# A minibinder against a putative tRNA/rRNA methyltransferase

The target is a putative tRNA/rRNA methyltransferase from Methylobacteriaceae, possibly a single domain of it. Its binding site is a mostly nonpolar surface made of strand, loop and helix residues, with charged side chains nearby. The binder has 75 residues and faces this site with two helices and a loop.

Target sequence: MAGLVGLTNHDNVGGLFRNAAAFGADGVLLDPATCDPLYRKAIRVSAGAALTVPFARLDAEAMLGFAHANALVPLAFSPRGDDVLAELPPLPRTLLLLGTEGPGLSHGLMARIRTVRIPMAAGFDSLNVATAGALALHHLAMQRPSCGHATIRGNCPAPAAGRD

Starting binder sequence: GPPPSATPEQQRDIERFVRDFRRFVRLFRLLGVPREEIIRSAKAHFKAMFDVPPDDDSDPNMLYAVSLVRRRNGL

Predicted structure:
Amino acid sequence: MAGLVGLTNHDNVGGLFRNAAAFGADGVLLDPATCDPLYRKAIRVSAGAALTVPFARLDAEAMLGFAHANALVPLAFSPRGDDVLAELPPLPRTLLLLGTEGPGLSHGLMARIRTVRIPMAAGFDSLNVATAGALALHHLAMQRPSCGHATIRGNCPAPAAGRD
Amino acid sequence: GPPPSATPEQQRDIERFVRDFRRFVRLFRLLGVPREEIIRSAKAHFKAMFDVPPDDDSDPNMLYAVSLVRRRNGL
Repeated sequence: MAGLVGLTNHDNVGGLFRNAAAFGADGVLLDPATCDPLYRKAIRVSAGAALTVPFARLDAEAMLGFAHANALVPLAFSPRGDDVLAELPPLPRTLLLLGTEGPGLSHGLMARIRTVRIPMAAGFDSLNVATAGALALHHLAMQRPSCGHATIRGNCPAPAAGRD
Repeated sequence: GPPPSATPEQQRDIERFVRDFRRFVRLFRLLGVPREEIIRSAKAHFKAMFDVPPDDDSDPNMLYAVSLVRRRNGL
């Protein structure tokens, strides 16, 4: 799942819904400050994913409560995250939090959860949030080793018992 | 039954909408969202998908689609 916190740009929200659909996210949680994915511009940018990917409104603290109650591992994307995305261990069920630092992803919130970064070229530390979300959602989807690539030329084998 | 004015294409689109909205119902149940809020959401999503005005609460295809959402999801 993805959690969007303080994202006020319809292009970024629409792009993140498109990424959620492309990489098989189960749904999207939006804090009260995140713009409405049902606005025409967001629907258009999402290629219609804003109409089909389930979403609900929940503030960031309640998103963490939801993750705990549903056995989801919360991850926050941050340019200064403690862990490198590509080096994460397999995580079967995740809530990926995406937002701006400060009014979106507060330092207090991020101090309580695992933080993840995408390493960039030296001297560069700015990546569009929808692009970061695409890279992270794609990586987390590829951690499902029995299904993704087997379907290119044949039947996908059933996942082992007890996995997502 | 479907509204008398619904074309075969509109009926297929309604069935697709109802099928796809099951994912929203599952999420809302995990969040403890009241039934009435789920029904309001179904109406809002239908209006966005099929270009029904936000203040039109009487569209026959919408009322039919929402009735199917209610029956198939036990709402």

All structures and changes in binding described here are predictions, not measurements. Each mutant is made from the working design, the best so far, and compared with it.

## Helix 1, helix 2 and the adjoining loop

Model output for L to H at position 31, M to E at position 49 and D to S at position 51: greatly impaired binding. In the working design, binder L31 rests on target L58 and F66, binder M49 meets target L51, and binder D51 forms a salt bridge with target R40. The mutant cannot be placed reliably on the target. Two nonpolar contacts turn polar and a charge pair is removed, so no single mutation can be blamed.

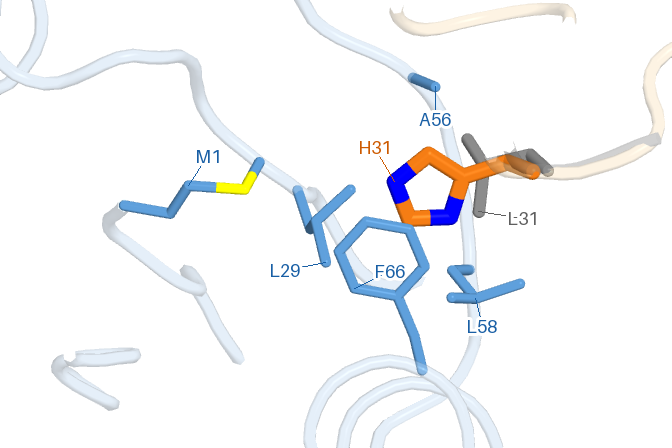
L to H at position 31, overlaid on the earlier pose, with the old side chain gray, the new one orange and target residues, including L58 and F66, blue. Each close-up shows one of several predicted models, with close polar atoms joined by dashes; the discussion ignores those that don't recur across predictions.

As for L to S at position 27, the binder ends up with far weaker predicted binding. Binder L27, on helix 1, lies across target P54, F55 and A56, and with serine no convincing complex emerges. A small, polar side chain probably leaves this hydrophobic stretch uncovered.

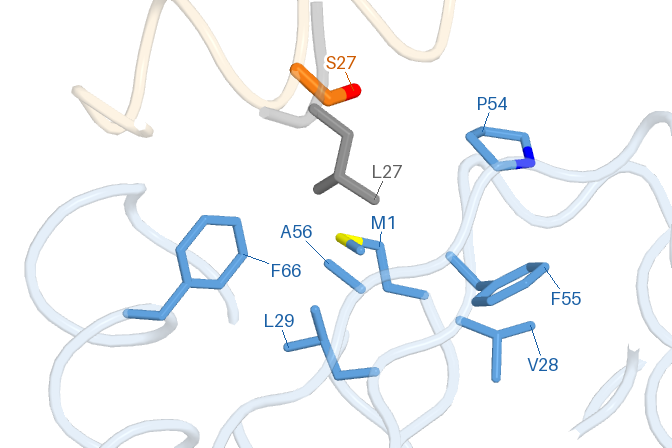
L to S at position 27, overlaid on the earlier pose beside target P54, F55 and A56.

Per the model, F to Y at position 24 probably impairs recognition of the target. Binder F24 spans target L51 through F55. Tyrosine keeps most of this and adds a hydrogen bond to the backbone of target V53, but loses target L51. Binder R23 also parts from target P54, and binder L27 from target A56. Accommodating the hydroxyl may shift helix 1, costing more than the hydrogen bond returns.

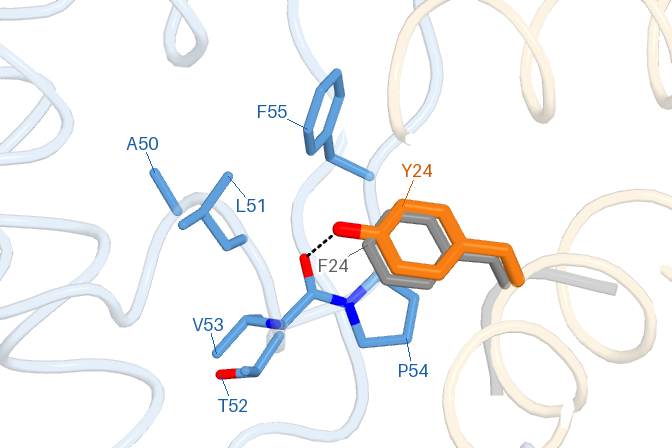
F to Y at position 24, with target A50 through F55.

The mutant with H to E at position 45 looks, in the model, like a much worse binder than the working design. Binder H45, on helix 2, only grazes target L38 and L51, yet with glutamate the binder's placement becomes uncertain. A negative charge beside two leucines would likely shed water without finding a partner.

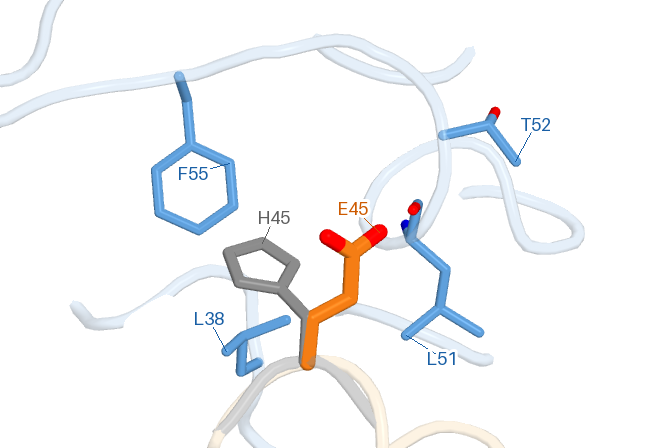
H to E at position 45, overlaid on the earlier pose near target L38, L51 and F55.

The mutant with A to R at position 44 is predicted to gain affinity. Alanine hardly reaches target L38, whereas arginine lies against it, and binder L27 picks up target F66. The hydrocarbon stem of arginine plausibly supplies packing that a methyl group cannot. This mutant becomes the working design.

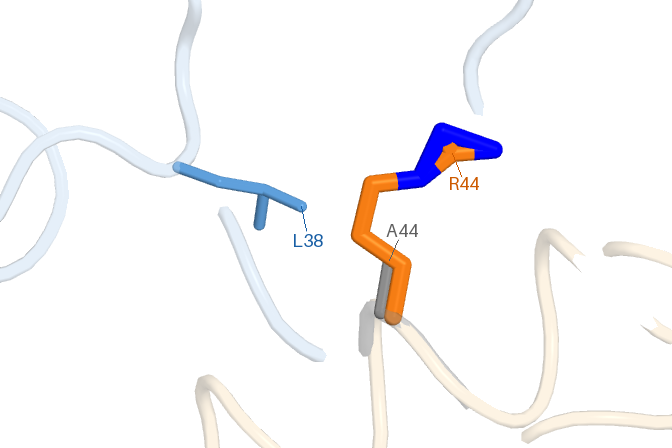
A to R at position 44, with target L38.

## The target's P54 stretch, F66 and L38

In terms of predicted binding, combining F to N at position 24, K to R at position 47 and A to Y at position 48 makes the binder far inferior to the working design. Binder N24 hydrogen-bonds to the backbone of target F55 but retains only target P54 from the ring's broad footprint. Position 47 has no lasting contact with either side chain, and position 48 trades target L38 for I43. Binder D51 pairs with target R40 here. Losing the ring is a likely cause, though this mutant does not isolate it.

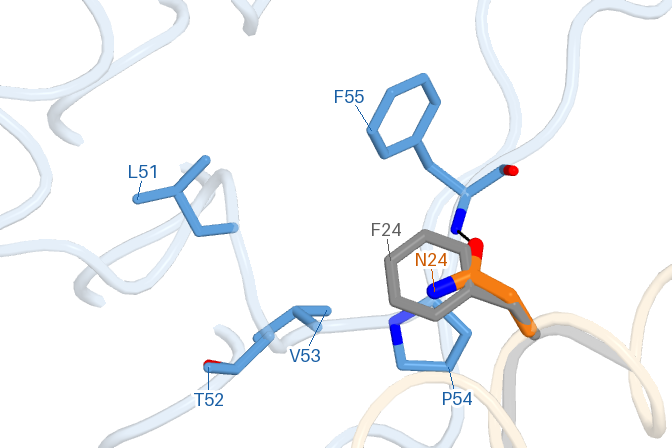
F to N at position 24, with target L51 through F55.

Model output for L to A at position 27: severely impaired binding. The leucine now touches target P54, F55, A56 and F66, while the alanine mutant has no dependable bound arrangement. Since alanine and serine both fare badly, lost bulk seems a better explanation than polarity alone.

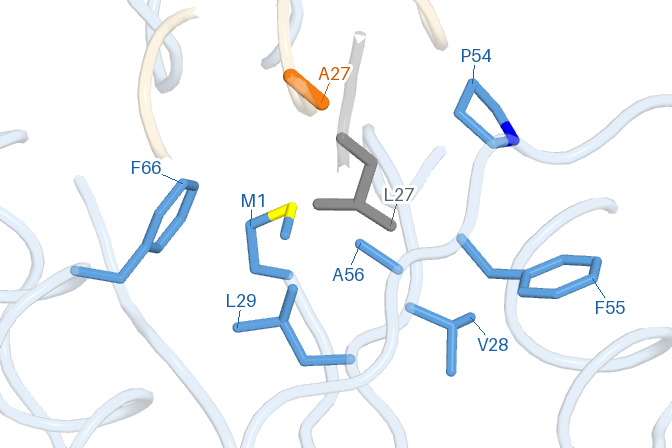
L to A at position 27, with target P54, F55, A56 and F66.

As for L to M at position 30, the binder is expected to bind about as well as before. Methionine keeps leucine's contact with target F66 and also reaches target N70. Binder D51 gains its salt bridge to target R40, while binder L27 loses target F66. These changes may offset one another, and the working design keeps leucine.

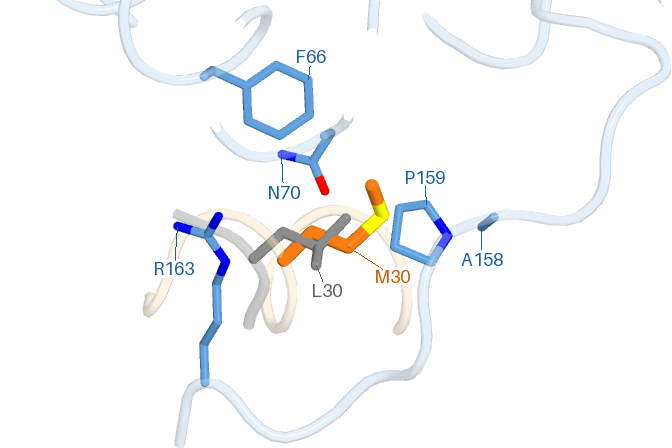
L to M at position 30, with target F66 and N70.

Per the model, F to V at position 24 sharply impairs recognition. Of the target stretch from L51 to F55, valine reaches only P54. Binder L27 loses target F66 and binder R23 approaches the like-charged target R153, although binder D51 pairs with target R40. Being hydrophobic is apparently not enough at position 24 without the ring's breadth.

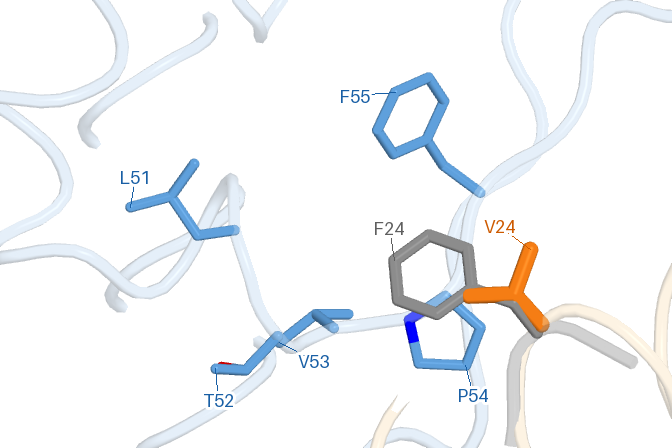
F to V at position 24, with target L51 through F55.

The mutant with A to I at position 48 looks like neither a better nor a worse binder in the model. Both side chains sit against target L38, so the extra bulk seems to fit without finding a new partner. Alanine stays.

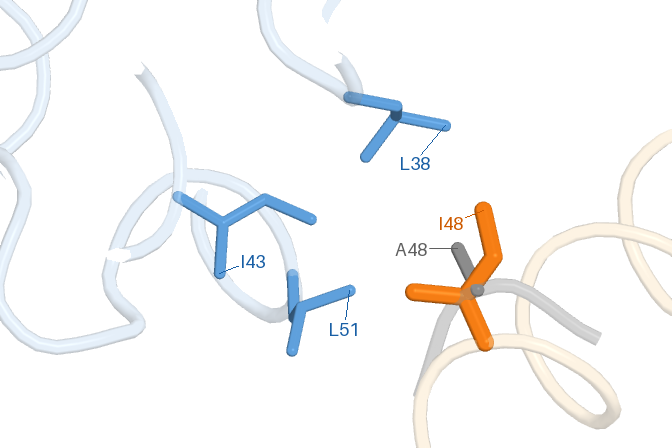
A to I at position 48, with target L38, I43 and L51.

The mutant with L to V at position 31 is expected to gain affinity. Leucine touches target L58 and F66, whereas valine here touches only F66, and binder A48 eases away from target L38. These contacts do not explain the gain. V31 joins R44 in the working design.

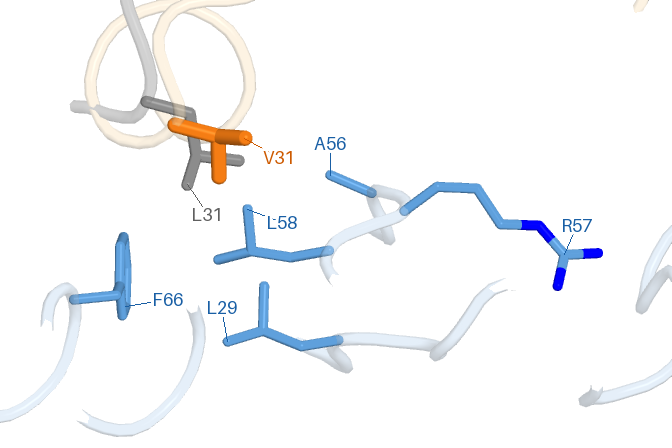
L to V at position 31, with target A56, L58 and F66.

## The binder's outlying loop and helical faces

In terms of predicted binding, D to N at position 59 leaves the binder on par with the working design. Neither side chain at this loop position contacts the target consistently, which may be why removing the charge matters little. The mutant is set aside.

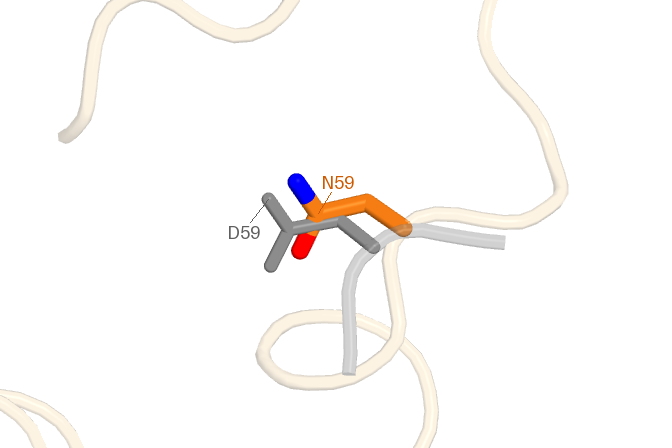
D to N at position 59, with no target residue near enough to draw.

Model output for F to I at position 24, L to V at position 27 and A to H at position 48: strongly impaired binding. Binder F24 covers target T52 through F55, and binder L27 covers target P54 through A56 plus F66, but their replacements each reach only P54. Binder H48 turns alanine's glancing contacts with target L38, I43 and L51 into packing and hydrogen-bonds to the L38 backbone. The losses on helix 1 presumably outweigh these additions on helix 2.

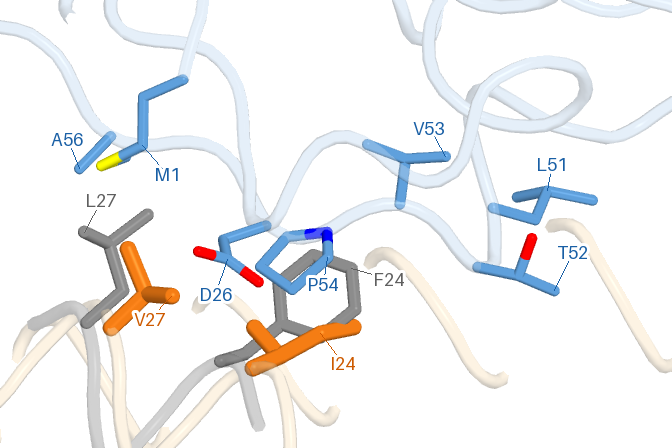
L to V at position 27 and F to I at position 24, with target L51 through P54 and A56.

As for R to M at position 23, V to W at position 31 and R to Y at position 44, the binder ends up binding far worse in the model. Beforehand, binder R23 meets target P54, binder V31 meets target F66, and binder R44 lies on target L38 while pairing with target D36. The mutant yields no trustworthy complex. Crowding by tryptophan and the missing salt bridge are both plausible causes, but they cannot be separated.

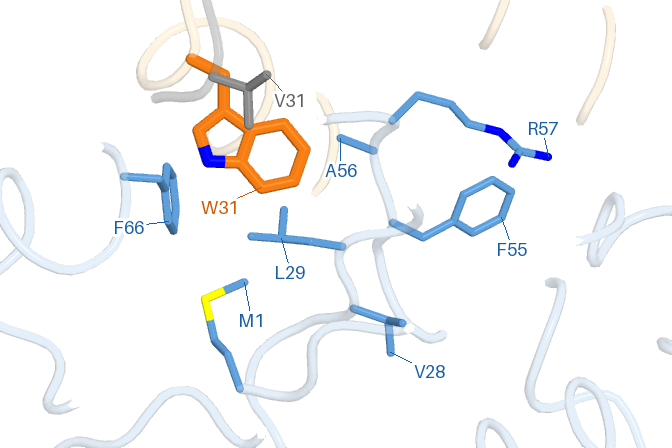
V to W at position 31, overlaid on the earlier pose near target F55, A56 and F66.

Per the model, combining R to K at position 44, M to R at position 49 and D to N at position 59 probably enhances recognition. Binder K44 preserves the salt bridge to target D36 and the contact with target L38. Binder R49 lies against target L51 as methionine does, and position 59 still has no steady partner. Binder F24 regains target L51 and binder A48 regains target L38, suggesting a snugger fit that cannot be credited to any one mutation. All three enter the working design.

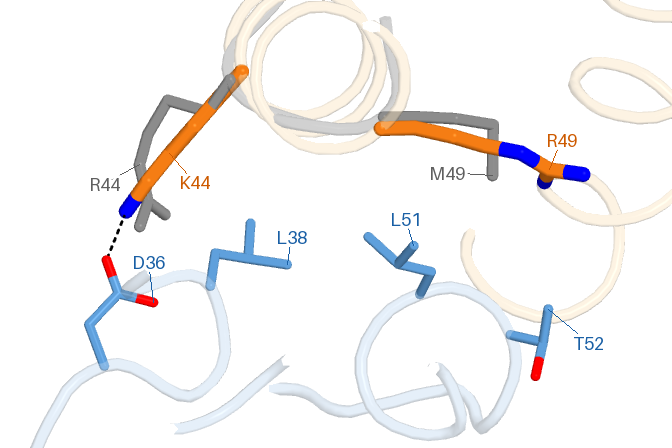
R to K at position 44 and M to R at position 49, with target D36, L38, L51 and T52.

The mutant with H to V at position 45 looks about as good a binder as the working design in the model. Histidine by now rests on target L38 and F55, while valine only brushes target L38 and L51. Taken with the glutamate result in an earlier background, this suggests that avoiding negative charge matters more here than keeping the ring. Histidine is retained.

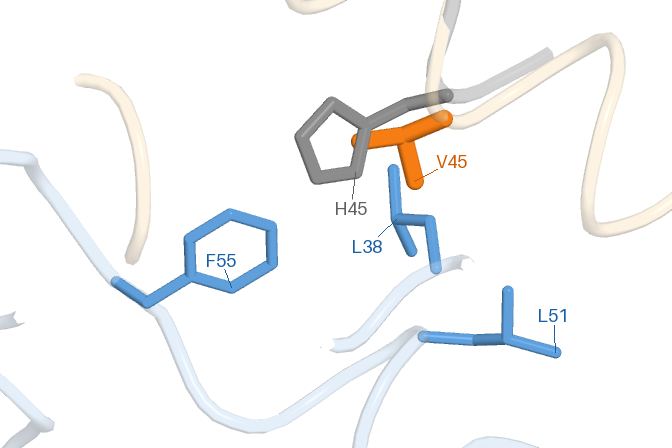
H to V at position 45, with target L38, L51 and F55.

The mutant with R to A at position 23 is predicted to keep the affinity of the working design. Alanine touches target P54 just as arginine does, so the contact probably comes from atoms near the backbone and needs no charged tip. Arginine remains.

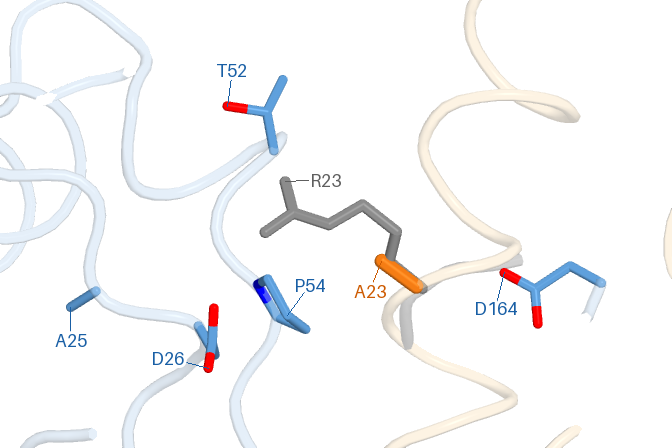
R to A at position 23, with target D26, P54 and D164.

## The whole interface

The best design overall carries L to V at position 31, A to K at position 44, M to R at position 49 and D to N at position 59. It is predicted to bind far better than the starting binder, and its interface is modelled with confidence.

Final binder sequence: GPPPSATPEQQRDIERFVRDFRRFVRLFRLVGVPREEIIRSAKKHFKARFDVPPDDDSNPNMLYAVSLVRRRNGL

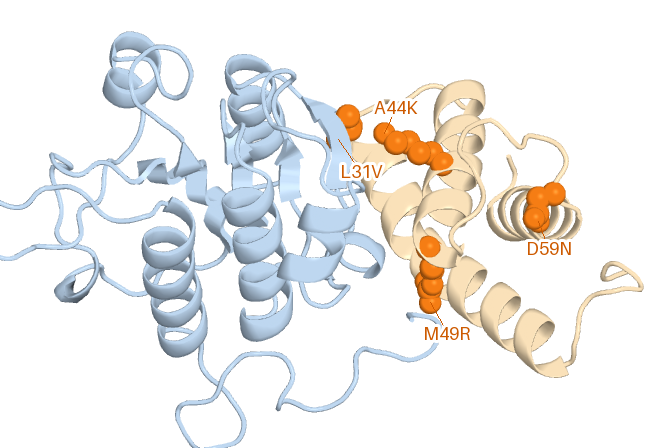
The final complex, with the target pale blue, the binder pale orange and side chains that differ from the start as orange spheres.

The predictions favor a hydrophobic face on helix 1, centered on binder F24 and L27, covering target L51 through A56. Position 24 does best with a broad, unsubstituted ring and position 27 with leucine's full reach. Binder F28 also meets target A56 but is untested. Against target F66, position 30 accepts leucine or methionine, and position 31 does better with valine than leucine.

On helix 2, the predictions favor a long, positive side chain at position 44 that can lie on target L38 and pair with target D36. Arginine at position 49 is compatible with packing against target L51, and binder D51 pairs with target R40, though neither is tested alone. There is room for alanine at position 23, valine at 45, isoleucine at 48, and aspartate or asparagine at 59.

The predictions argue against shrinking positions 24 or 27, adding a hydroxyl to the ring at 24, or putting glutamate at 45. Wherever a new hydrogen bond to the target's backbone comes with reduced packing by helix 1, predicted binding falls.